# Fitting a nanobody to a DUF4258 domain-containing protein

How does a binder cover exposed hydrophobic side chains while also accommodating the polar and charged groups among them? That is the problem posed by this target, a DUF4258 domain-containing protein from the Terrabacteria group. Its largely helical site mixes leucine, phenylalanine, valine and isoleucine with asparagine, lysine and arginine.

Target sequence: MDIKQIRNKILTGEWVLSQHARKRAGQRCVKNFEIVIAIANGEILENYPEDQRGHSCLVLGYTKDGKALHAVCGFDPCGTLVIITVYFPEPPKWKDPKTRGKDV

Starting nanobody: DVQLVESGGGLVQAGGSLRLSCAASGFTIRSYLVYWGRQAPGKGREWVSFINGEGGIIAYASSVKGRFTISRDNAKNTLYLQMNNLKPEDTALYYCAKLDKDDDSGGISWGQGTQVTVSS

Modelled complex:
């Protein structure tokens, strides 16, 4: 996964939210513009080459107000960026935006 | 009504410079992500450069980094792109785009664009 390709797709409108991501964004009150801003200035934290939907990755970015946002991203067969899920990283699963917590 | 009007395009020789402007109306550019994209003939749209919020974050596509400079004038509600050392591959329709705060599909409003043609 290449952050430059992801950034290009998000900033040219060639992306979609999965049905799961739309539900999660609504539950967390995450607006589409916050997702776009976060990915546009984001970085890849983790790669998931064995995802059942193909290669995906975790992008860390920050909203306009500086709040950390995680987005799991992949590409569909047509090259459209798919936002698979979004959430705010919080304890205990995430110790900080870049570091997984040790608890389960 | 939201409008984005680009200007400053034209025909220029390779190695030359142009300054593009994007005049915004119907919204305050300070409050939104407003950025530059381009579309070469027969190609898809390509992101060029953005400036976020109060100017804290600026980014460029790798193909233009070091040659293009984005800026804005909040008092004139205008976004700029200074393009130096232009190359034939920079030939494209250049447009500004506004990220909408609404939850609609795509969430982007586009200007009409200004043509930049770089001759070898």
């Amino acid at each position: 996964m290449d952050i430059k390709q992801i950034r290009n797709k998000i900033l040219t409108g060639e992306w979609v939210l999965s049905q799961h991501a739309r539900k999660r964004a609504g539950q967390r009150c995450v607006k589409n513009f916050e997702i776009v801003i976060a990915i546009a200035n984001g970085e890849i934290l983790e790669n998931y080459p064995e995802d059942q939907r193909g290669h995906s990755c975790l992008v860390l970015g920050y909203t306009k107000d500086g709040k950390a946002l995680h987005a799991v991203c992949g590409f569909d067969p047509c090259g459209t960026l798919v936002i698979i899920t979004v959430y705010f990283p919080e304890p205990p699963k995430w110790k900080d935006p870049k570091t997984r917590g040790k608890d389960v | 009504d939201v409008q984005l009007v680009e200007s400053g395009g034209g025909l220029v020789q390779a190695g030359g410079s142009l300054r593009l402007s994007c005049a915004a109306s119907g919204f305050t550019i300070r409050s939104y992500l407003v950025y530059w994209g381009r579309q070469a003939p027969g190609k898809g749209r390509e992101w060029v450069s953005f400036i976020n919020g109060e100017g804290g974050i600026i980014a460029y596509a790798s193909s233009v980094k070091g040659r293009f400079t984005i800026s804005r004038d909040n008092a004139k509600n205008t976004l700029y792109l200074q393009m130096n050392n232009l190359k034939p591959e920079d030939t494209a329709l250049y447009y500004c785009a506004k990220l909408d705060k609404d939850d609609d599909s795509g969430g982007i409003s586009w200007g009409q664009g200004t043509q930049v043609t770089v001759s070898s």

Residues are numbered sequentially along each chain, not by an antibody scheme. Every structure and outcome here is a computed prediction, and binding has not been measured. Each candidate makes one swap in the nanobody and is compared with the best design so far, from which it is built.

## The hydrophobic patch and the CDR2 edge

Problem: In the starting design, Leu99 of CDR3 rests against the target's Phe33 and Val36. What does L99M do?

Solution: The swap is predicted to be damaging, and Leu99 stays. The candidate cannot be placed on the target with confidence. Methionine is also hydrophobic, so leucine's compact, branched shape may matter.

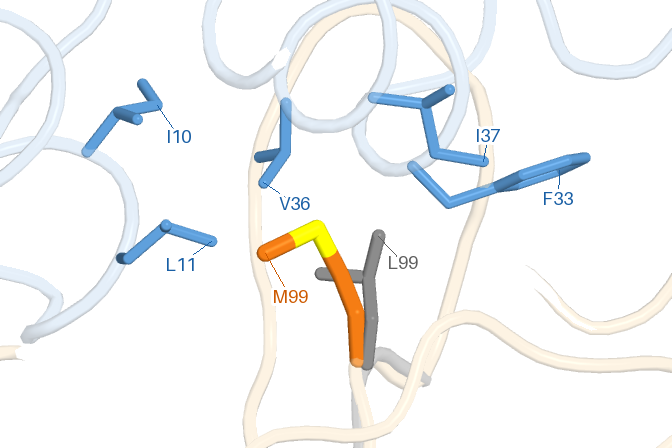
L99M laid onto the earlier design's pose, with the old side chain gray, the new one orange and target residues, including Phe33, Val36 and Ile37, blue. In every panel, a dashed line is a polar contact in that particular model; the text counts only contacts that most of the models share.

Problem: L99R puts a positive charge where leucine meets the target's Phe33 and Val36. How does this candidate fare?

Solution: The predicted effect is negative, and the swap is dropped. Again no reliable pose emerges. A long, charged side chain is probably a poor match for these nonpolar neighbors.

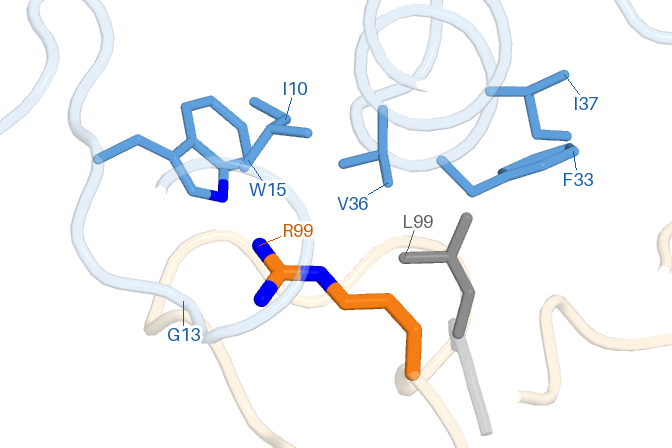
L99R with target residues Trp15, Phe33, Val36 and Ile37.

Problem: Phe50 of CDR2 lies against the target's Leu11, Ala40 and Asn41. What follows from F50H?

Solution: F50H is predicted to be advantageous and is carried forward. His50 contacts the target's Arg7 and Leu11 and hydrogen-bonds to its Asn41, which the binder's Asn52 now also touches. Histidine likely suits this mixed surface because it keeps a flat ring while adding polar nitrogens.

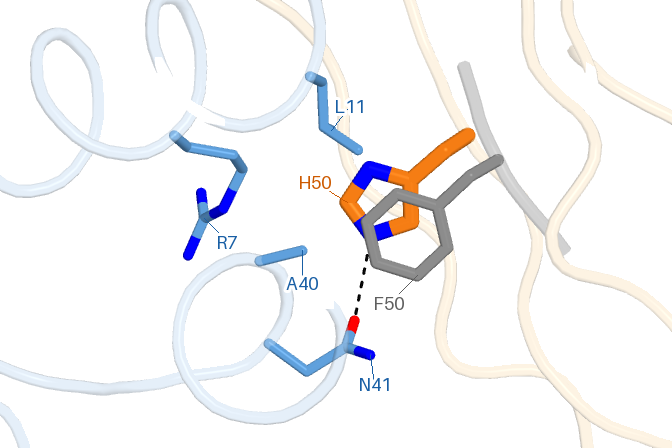
F50H among the target's Arg7, Leu11, Ala40 and Asn41.

## The polar and charged rim

Problem: Gly106 of CDR3 only grazes the target's Trp15, Asn32, Phe33 and Val36. What happens when G106S adds a side chain?

Solution: The swap is predicted to be tolerated, with no clear gain, so glycine stays. Ser106 leans on the target's Trp15, but the backbone of the binder's Asp104 loses its hydrogen bond to the target's Asn32. These changes may cancel.

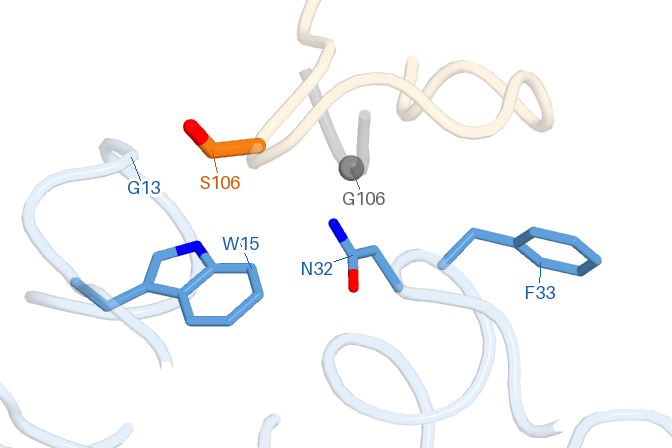
G106S near the target's Trp15, Asn32 and Phe33.

Problem: Lys101 of CDR3 touches the target's Phe33 and sits close to its Lys64. What is the effect of K101E?

Solution: The predicted effect is positive, making this the best design so far. Glu101 keeps the Phe33 contact and also lies against Lys64, forming a salt bridge with it. Turning repulsion between like charges into attraction is the likely reason.

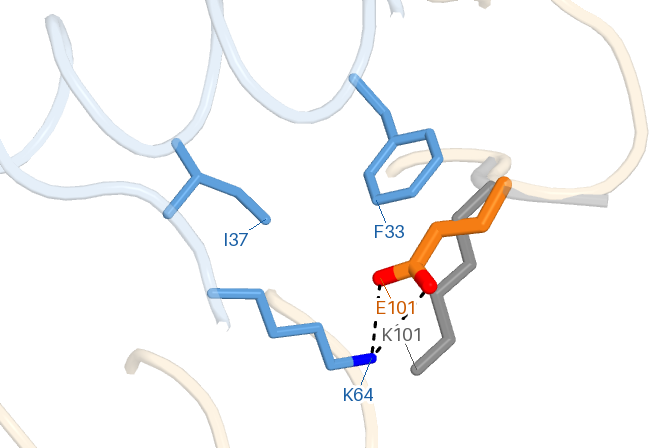
K101E with the target's Phe33, Ile37 and Lys64.

Problem: The binder's Glu101 now meets the target's Phe33 and Lys64. How does E101D, one methylene shorter, compare?

Solution: It is predicted to be damaging, and glutamate is kept. Asp101 still touches Phe33 but loses both the packing and the salt bridge with Lys64. The charge apparently needs enough reach to meet its partner.

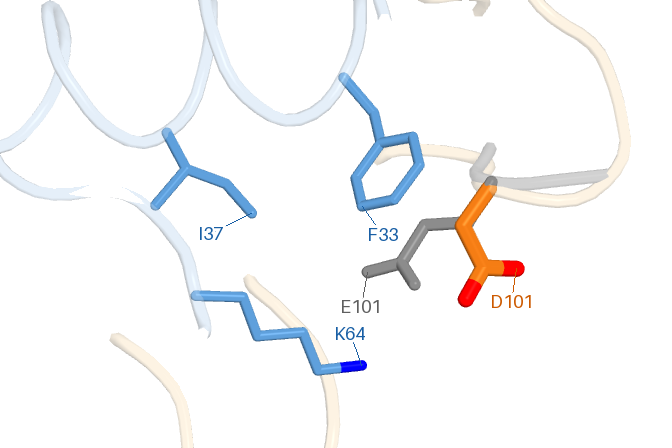
E101D beside the target's Phe33, Ile37 and Lys64.

Problem: Asn52 of CDR2 rests on the target's Asn41. What does removing its side chain with N52G do?

Solution: The predicted effect is neutral, and Asn52 remains. Gly52 has no consistent target contact, and the binder's Asp104 loses a hydrogen bond to the target backbone at Asn32. Those contacts seem to contribute little in this design.

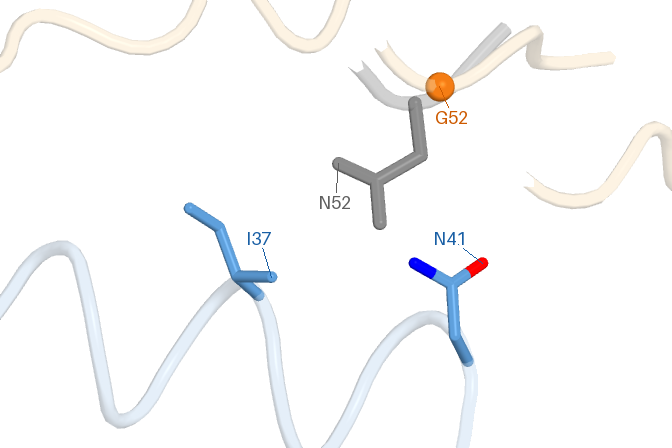
N52G with target residues Ile37 and Asn41.

## The base of CDR3

Problem: In the best design so far, Leu99 contacts the target's Phe33, Val36 and Ile37. What comes of L99K?

Solution: This swap is predicted to be severely damaging and is discarded. The modelled complex is too uncertain for contacts to be read. Burying a charge among hydrophobic residues is probably costly, although that does not explain why the loss is larger than with arginine.

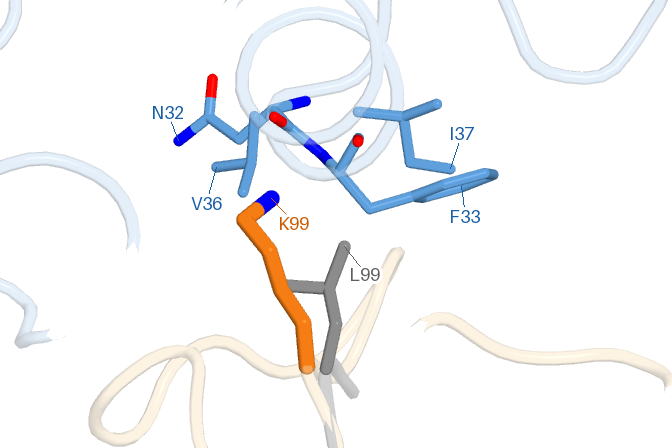
L99K laid onto the earlier design's pose, with the target's Asn32, Phe33, Val36 and Ile37.

Problem: The neighboring binder residue, Asp100, only brushes the target's Phe33. What does D100I bring?

Solution: The swap is predicted to be advantageous and joins the design. Ile100 also only brushes Phe33, so the contacts do not explain the gain. An effect on the shape of CDR3 is one possibility.

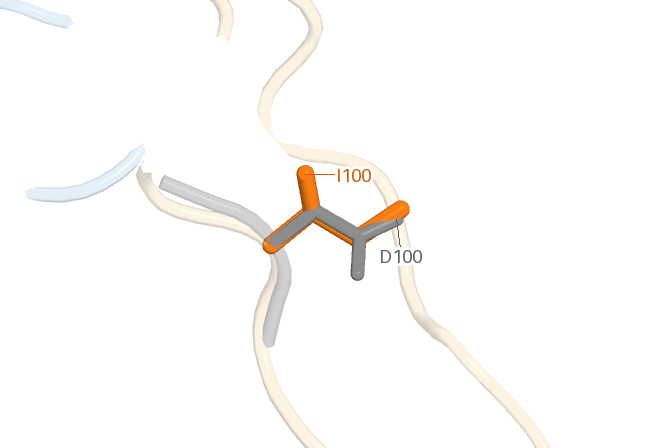
D100I, with no target residue close enough to be drawn.

Problem: L99Y sets an aromatic ring and a hydroxyl where leucine meets the target's Phe33, Val36 and Ile37. What is the result?

Solution: The predicted effect is strongly negative, so leucine stays. Tyr99 hydrogen-bonds to the target's Trp15 and Ile10 backbone and still touches Val36, but no longer packs against Phe33 or Ile37. The binder's Glu101 also loses its packing with the target's Lys64. The new hydrogen bonds apparently cannot make up for a poorer hydrophobic fit.

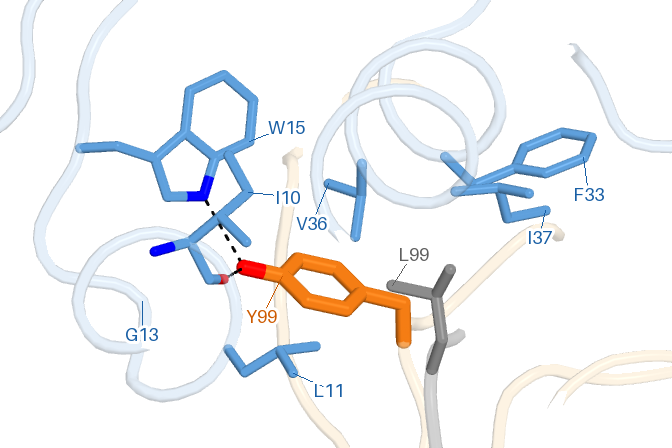
L99Y among the target's Ile10, Trp15, Phe33, Val36 and Ile37.

## CDR1 and the target's Leu11

Problem: Tyr35 of CDR1 lies against the target's Leu11 and hydrogen-bonds to its backbone. How does Y35L fare?

Solution: The predicted effect is positive, and Leu35 is carried forward. It only skims Leu11, but contacts shift elsewhere. The binder's Leu33 picks up the target's Leu11 and Ile37, and the binder's Trp47 reaches the target's Lys4. Meanwhile, binder residues Arg45, Ile108 and Trp110 come away from the target's Thr12. The smaller side chain may let the whole nanobody settle differently.

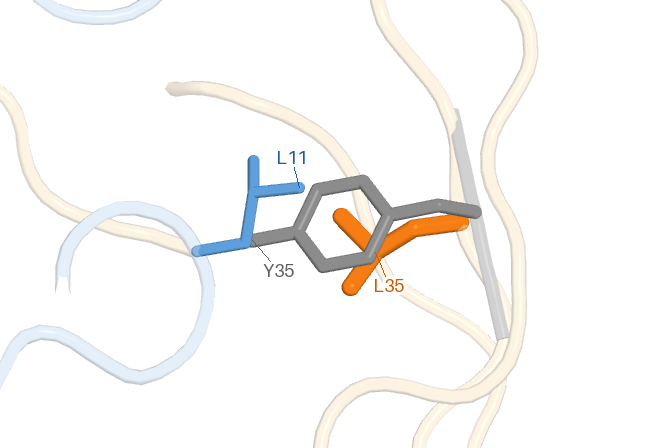
Y35L next to the target's Leu11.

Problem: The binder's Leu35 has only a glancing contact with the target's Leu11. What does L35V change?

Solution: Valine is predicted to be damaging, and Leu35 is retained. Val35 touches Leu11 just as lightly, but the binder's Arg45 and Trp110 return to the target's Thr12, and the binder's Asn52 loses a hydrogen bond to the target's Asn41. This partial reversal suggests that position 35 influences how the nanobody sits, and that being smaller than tyrosine is not enough.

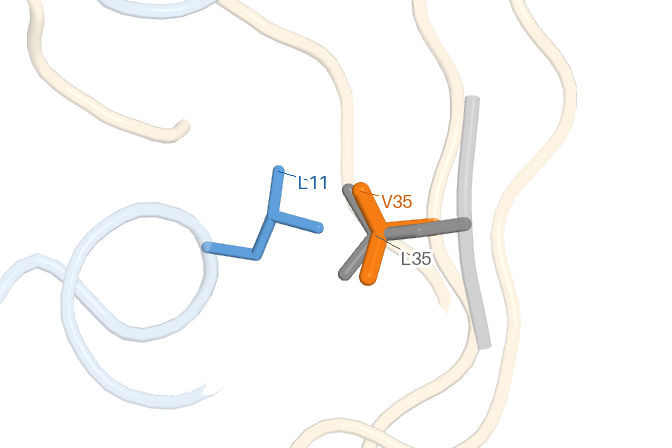
L35V next to the target's Leu11.

## CDR3 and CDR2 across the site

Problem: L99P introduces a rigid ring where the binder's leucine contacts the target's Phe33, Val36 and Ile37. What happens?

Solution: The predicted effect is negative, and the candidate is set aside. Pro99 keeps those partners, and the binder's Ile108 gains contact with the target's Leu11. However, the target's Lys64 loses its hydrogen bond to the binder's Ser31 backbone and its packing with the binder's Glu101. Proline may constrain the loop in a way that disturbs nearby contacts.

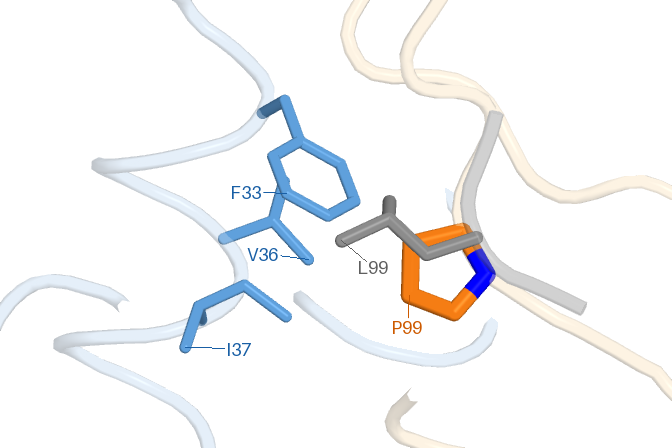
L99P with the target's Phe33, Val36 and Ile37.

Problem: The binder's Gly106 still lightly touches the target's Trp15, Asn32, Phe33 and Val36. What does G106N do?

Solution: G106N is predicted to be damaging and is not kept. Asn106 rests on Trp15 and hydrogen-bonds to that residue's backbone and to Asn32, so the contacts alone do not account for the loss. Perhaps asparagine costs more in loop strain or lost hydration than the smaller serine does.

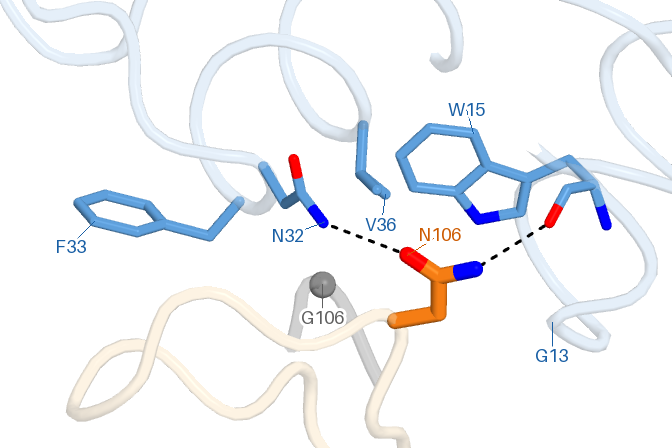
G106N near the target's Trp15, Asn32, Phe33 and Val36.

Problem: The binder's Asn52 now both touches and hydrogen-bonds to the target's Asn41. How does N52H compare?

Solution: Histidine is predicted to be tolerated but offers no clear advantage, so Asn52 stays. His52 keeps a hydrogen bond to Asn41 and reaches the target's Ile37, while the binder's His50 loses a hydrogen bond to the target backbone at Ala40. With glycine also neutral, this position appears permissive.

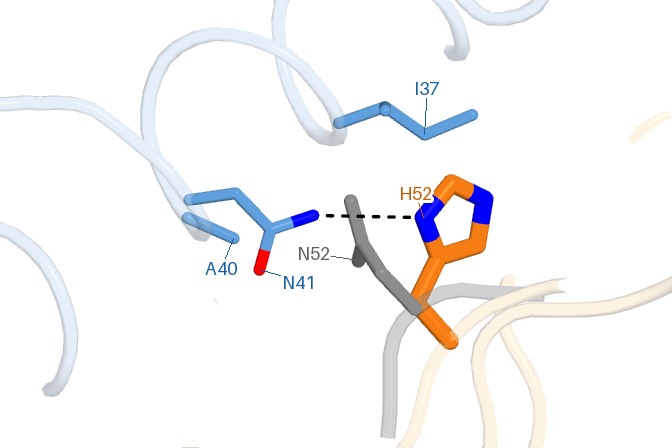
N52H with the target's Ile37, Ala40 and Asn41.

Problem: L99F offers a nonpolar aromatic ring to leucine's target partners, Phe33, Val36 and Ile37. What is the outcome?

Solution: The swap is predicted to be highly damaging, and leucine is kept. The candidate has no dependable pose. Since tyrosine also brings a large loss, an aromatic ring is probably too bulky or too flat for this spot.

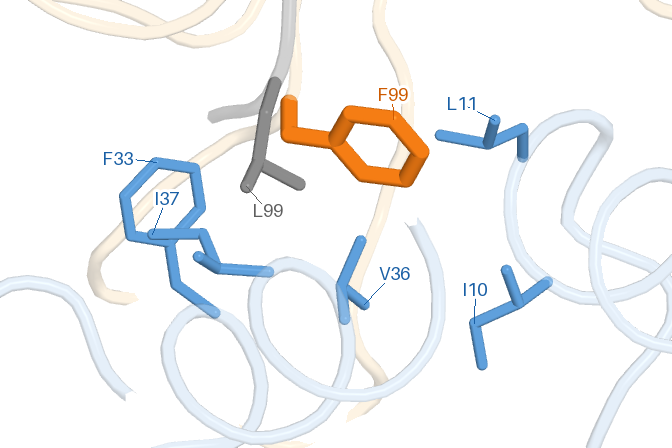
L99F among the target's Leu11, Phe33, Val36 and Ile37.

Problem: Asp103 of CDR3 makes only faint contact with the target's Phe33. What follows from D103Y?

Solution: The predicted effect is negative, so Asp103 remains. Tyr103 merely grazes the target's Lys31, and a hydrogen bond forms between the backbones of binder Ser105 and target Phe33. The binder's Trp47 leaves the target's Lys4, while binder residues His50 and Asp104 lose their hydrogen bonds to the target backbone at Ala40 and Asn32, respectively. These scattered losses suggest a shift in the whole pose.

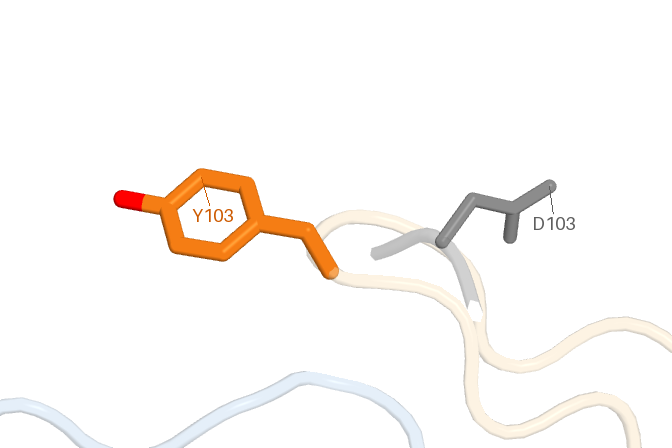
D103Y, with no target residue near enough to be shown.

Problem: With Ile100 and Leu35 now in the binder, its Glu101 still touches the target's Phe33 and pairs with the target's Lys64. What does E101D do in this setting?

Solution: Once more it is predicted to be damaging, and Glu101 stays. Asp101 keeps only Phe33, and the binder's His50 loses its hydrogen bond to the target's Ala40 backbone. Losing the salt bridge in both settings supports the inference that length matters.

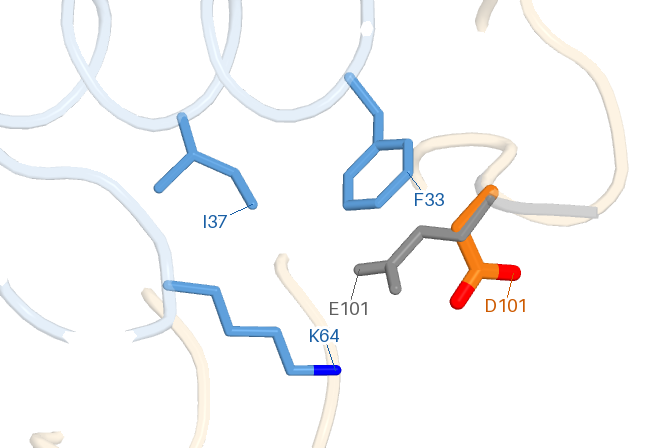
E101D with the target's Phe33, Ile37 and Lys64.

## The whole interface

The best design overall carries Y35L, F50H, D100I and K101E. Their combined predicted effect is strongly positive relative to the start, and the interface is modelled with confidence.

Final nanobody: DVQLVESGGGLVQAGGSLRLSCAASGFTIRSYLVLWGRQAPGKGREWVSHINGEGGIIAYASSVKGRFTISRDNAKNTLYLQMNNLKPEDTALYYCAKLIEDDDSGGISWGQGTQVTVSS

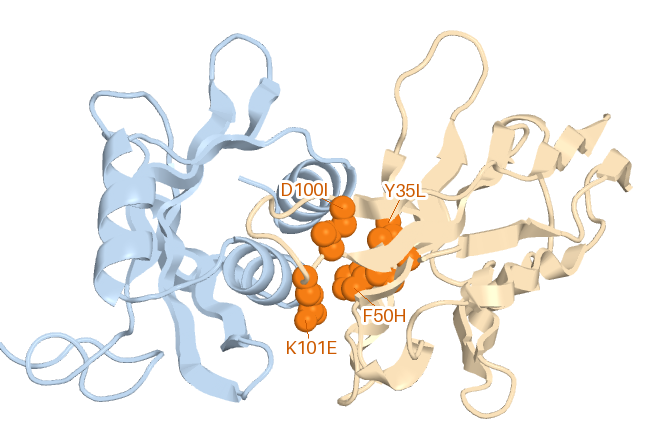
The final complex, with the target pale blue, the binder pale orange and side chains that differ from the start as orange spheres.

The predictions favor a compact, branched hydrophobic side chain against the target's Phe33, Val36 and Ile37: leucine at binder position 99 outperforms every replacement tried. At position 101 they favor glutamate, an acid long enough to reach the target's Lys64. At position 50 they favor histidine, whose ring can lie against the target's Leu11 while hydrogen-bonding to the target's Asn41 and Ala40 backbone. The binder's Ser31, Leu33, Trp47, Ser62 and Asp104 supply further modelled contacts, though no swap tests them.

The predictions also favor leucine at binder position 35 and isoleucine at 100, probably for indirect reasons, since both scarcely meet the target. Position 52 accepts glycine or histidine as well as asparagine, and position 106 accepts glycine or serine.

The choices to avoid in the binder are charged or aromatic residues, methionine and proline at 99, lysine or aspartate at 101, tyrosine or valine at 35, tyrosine at 103 and asparagine at 106. Extra hydrogen bonds alone are no guarantee of improvement. In these models, the target wants a close hydrophobic fit, with polar and charged partners placed where they can reach it without disturbing that fit.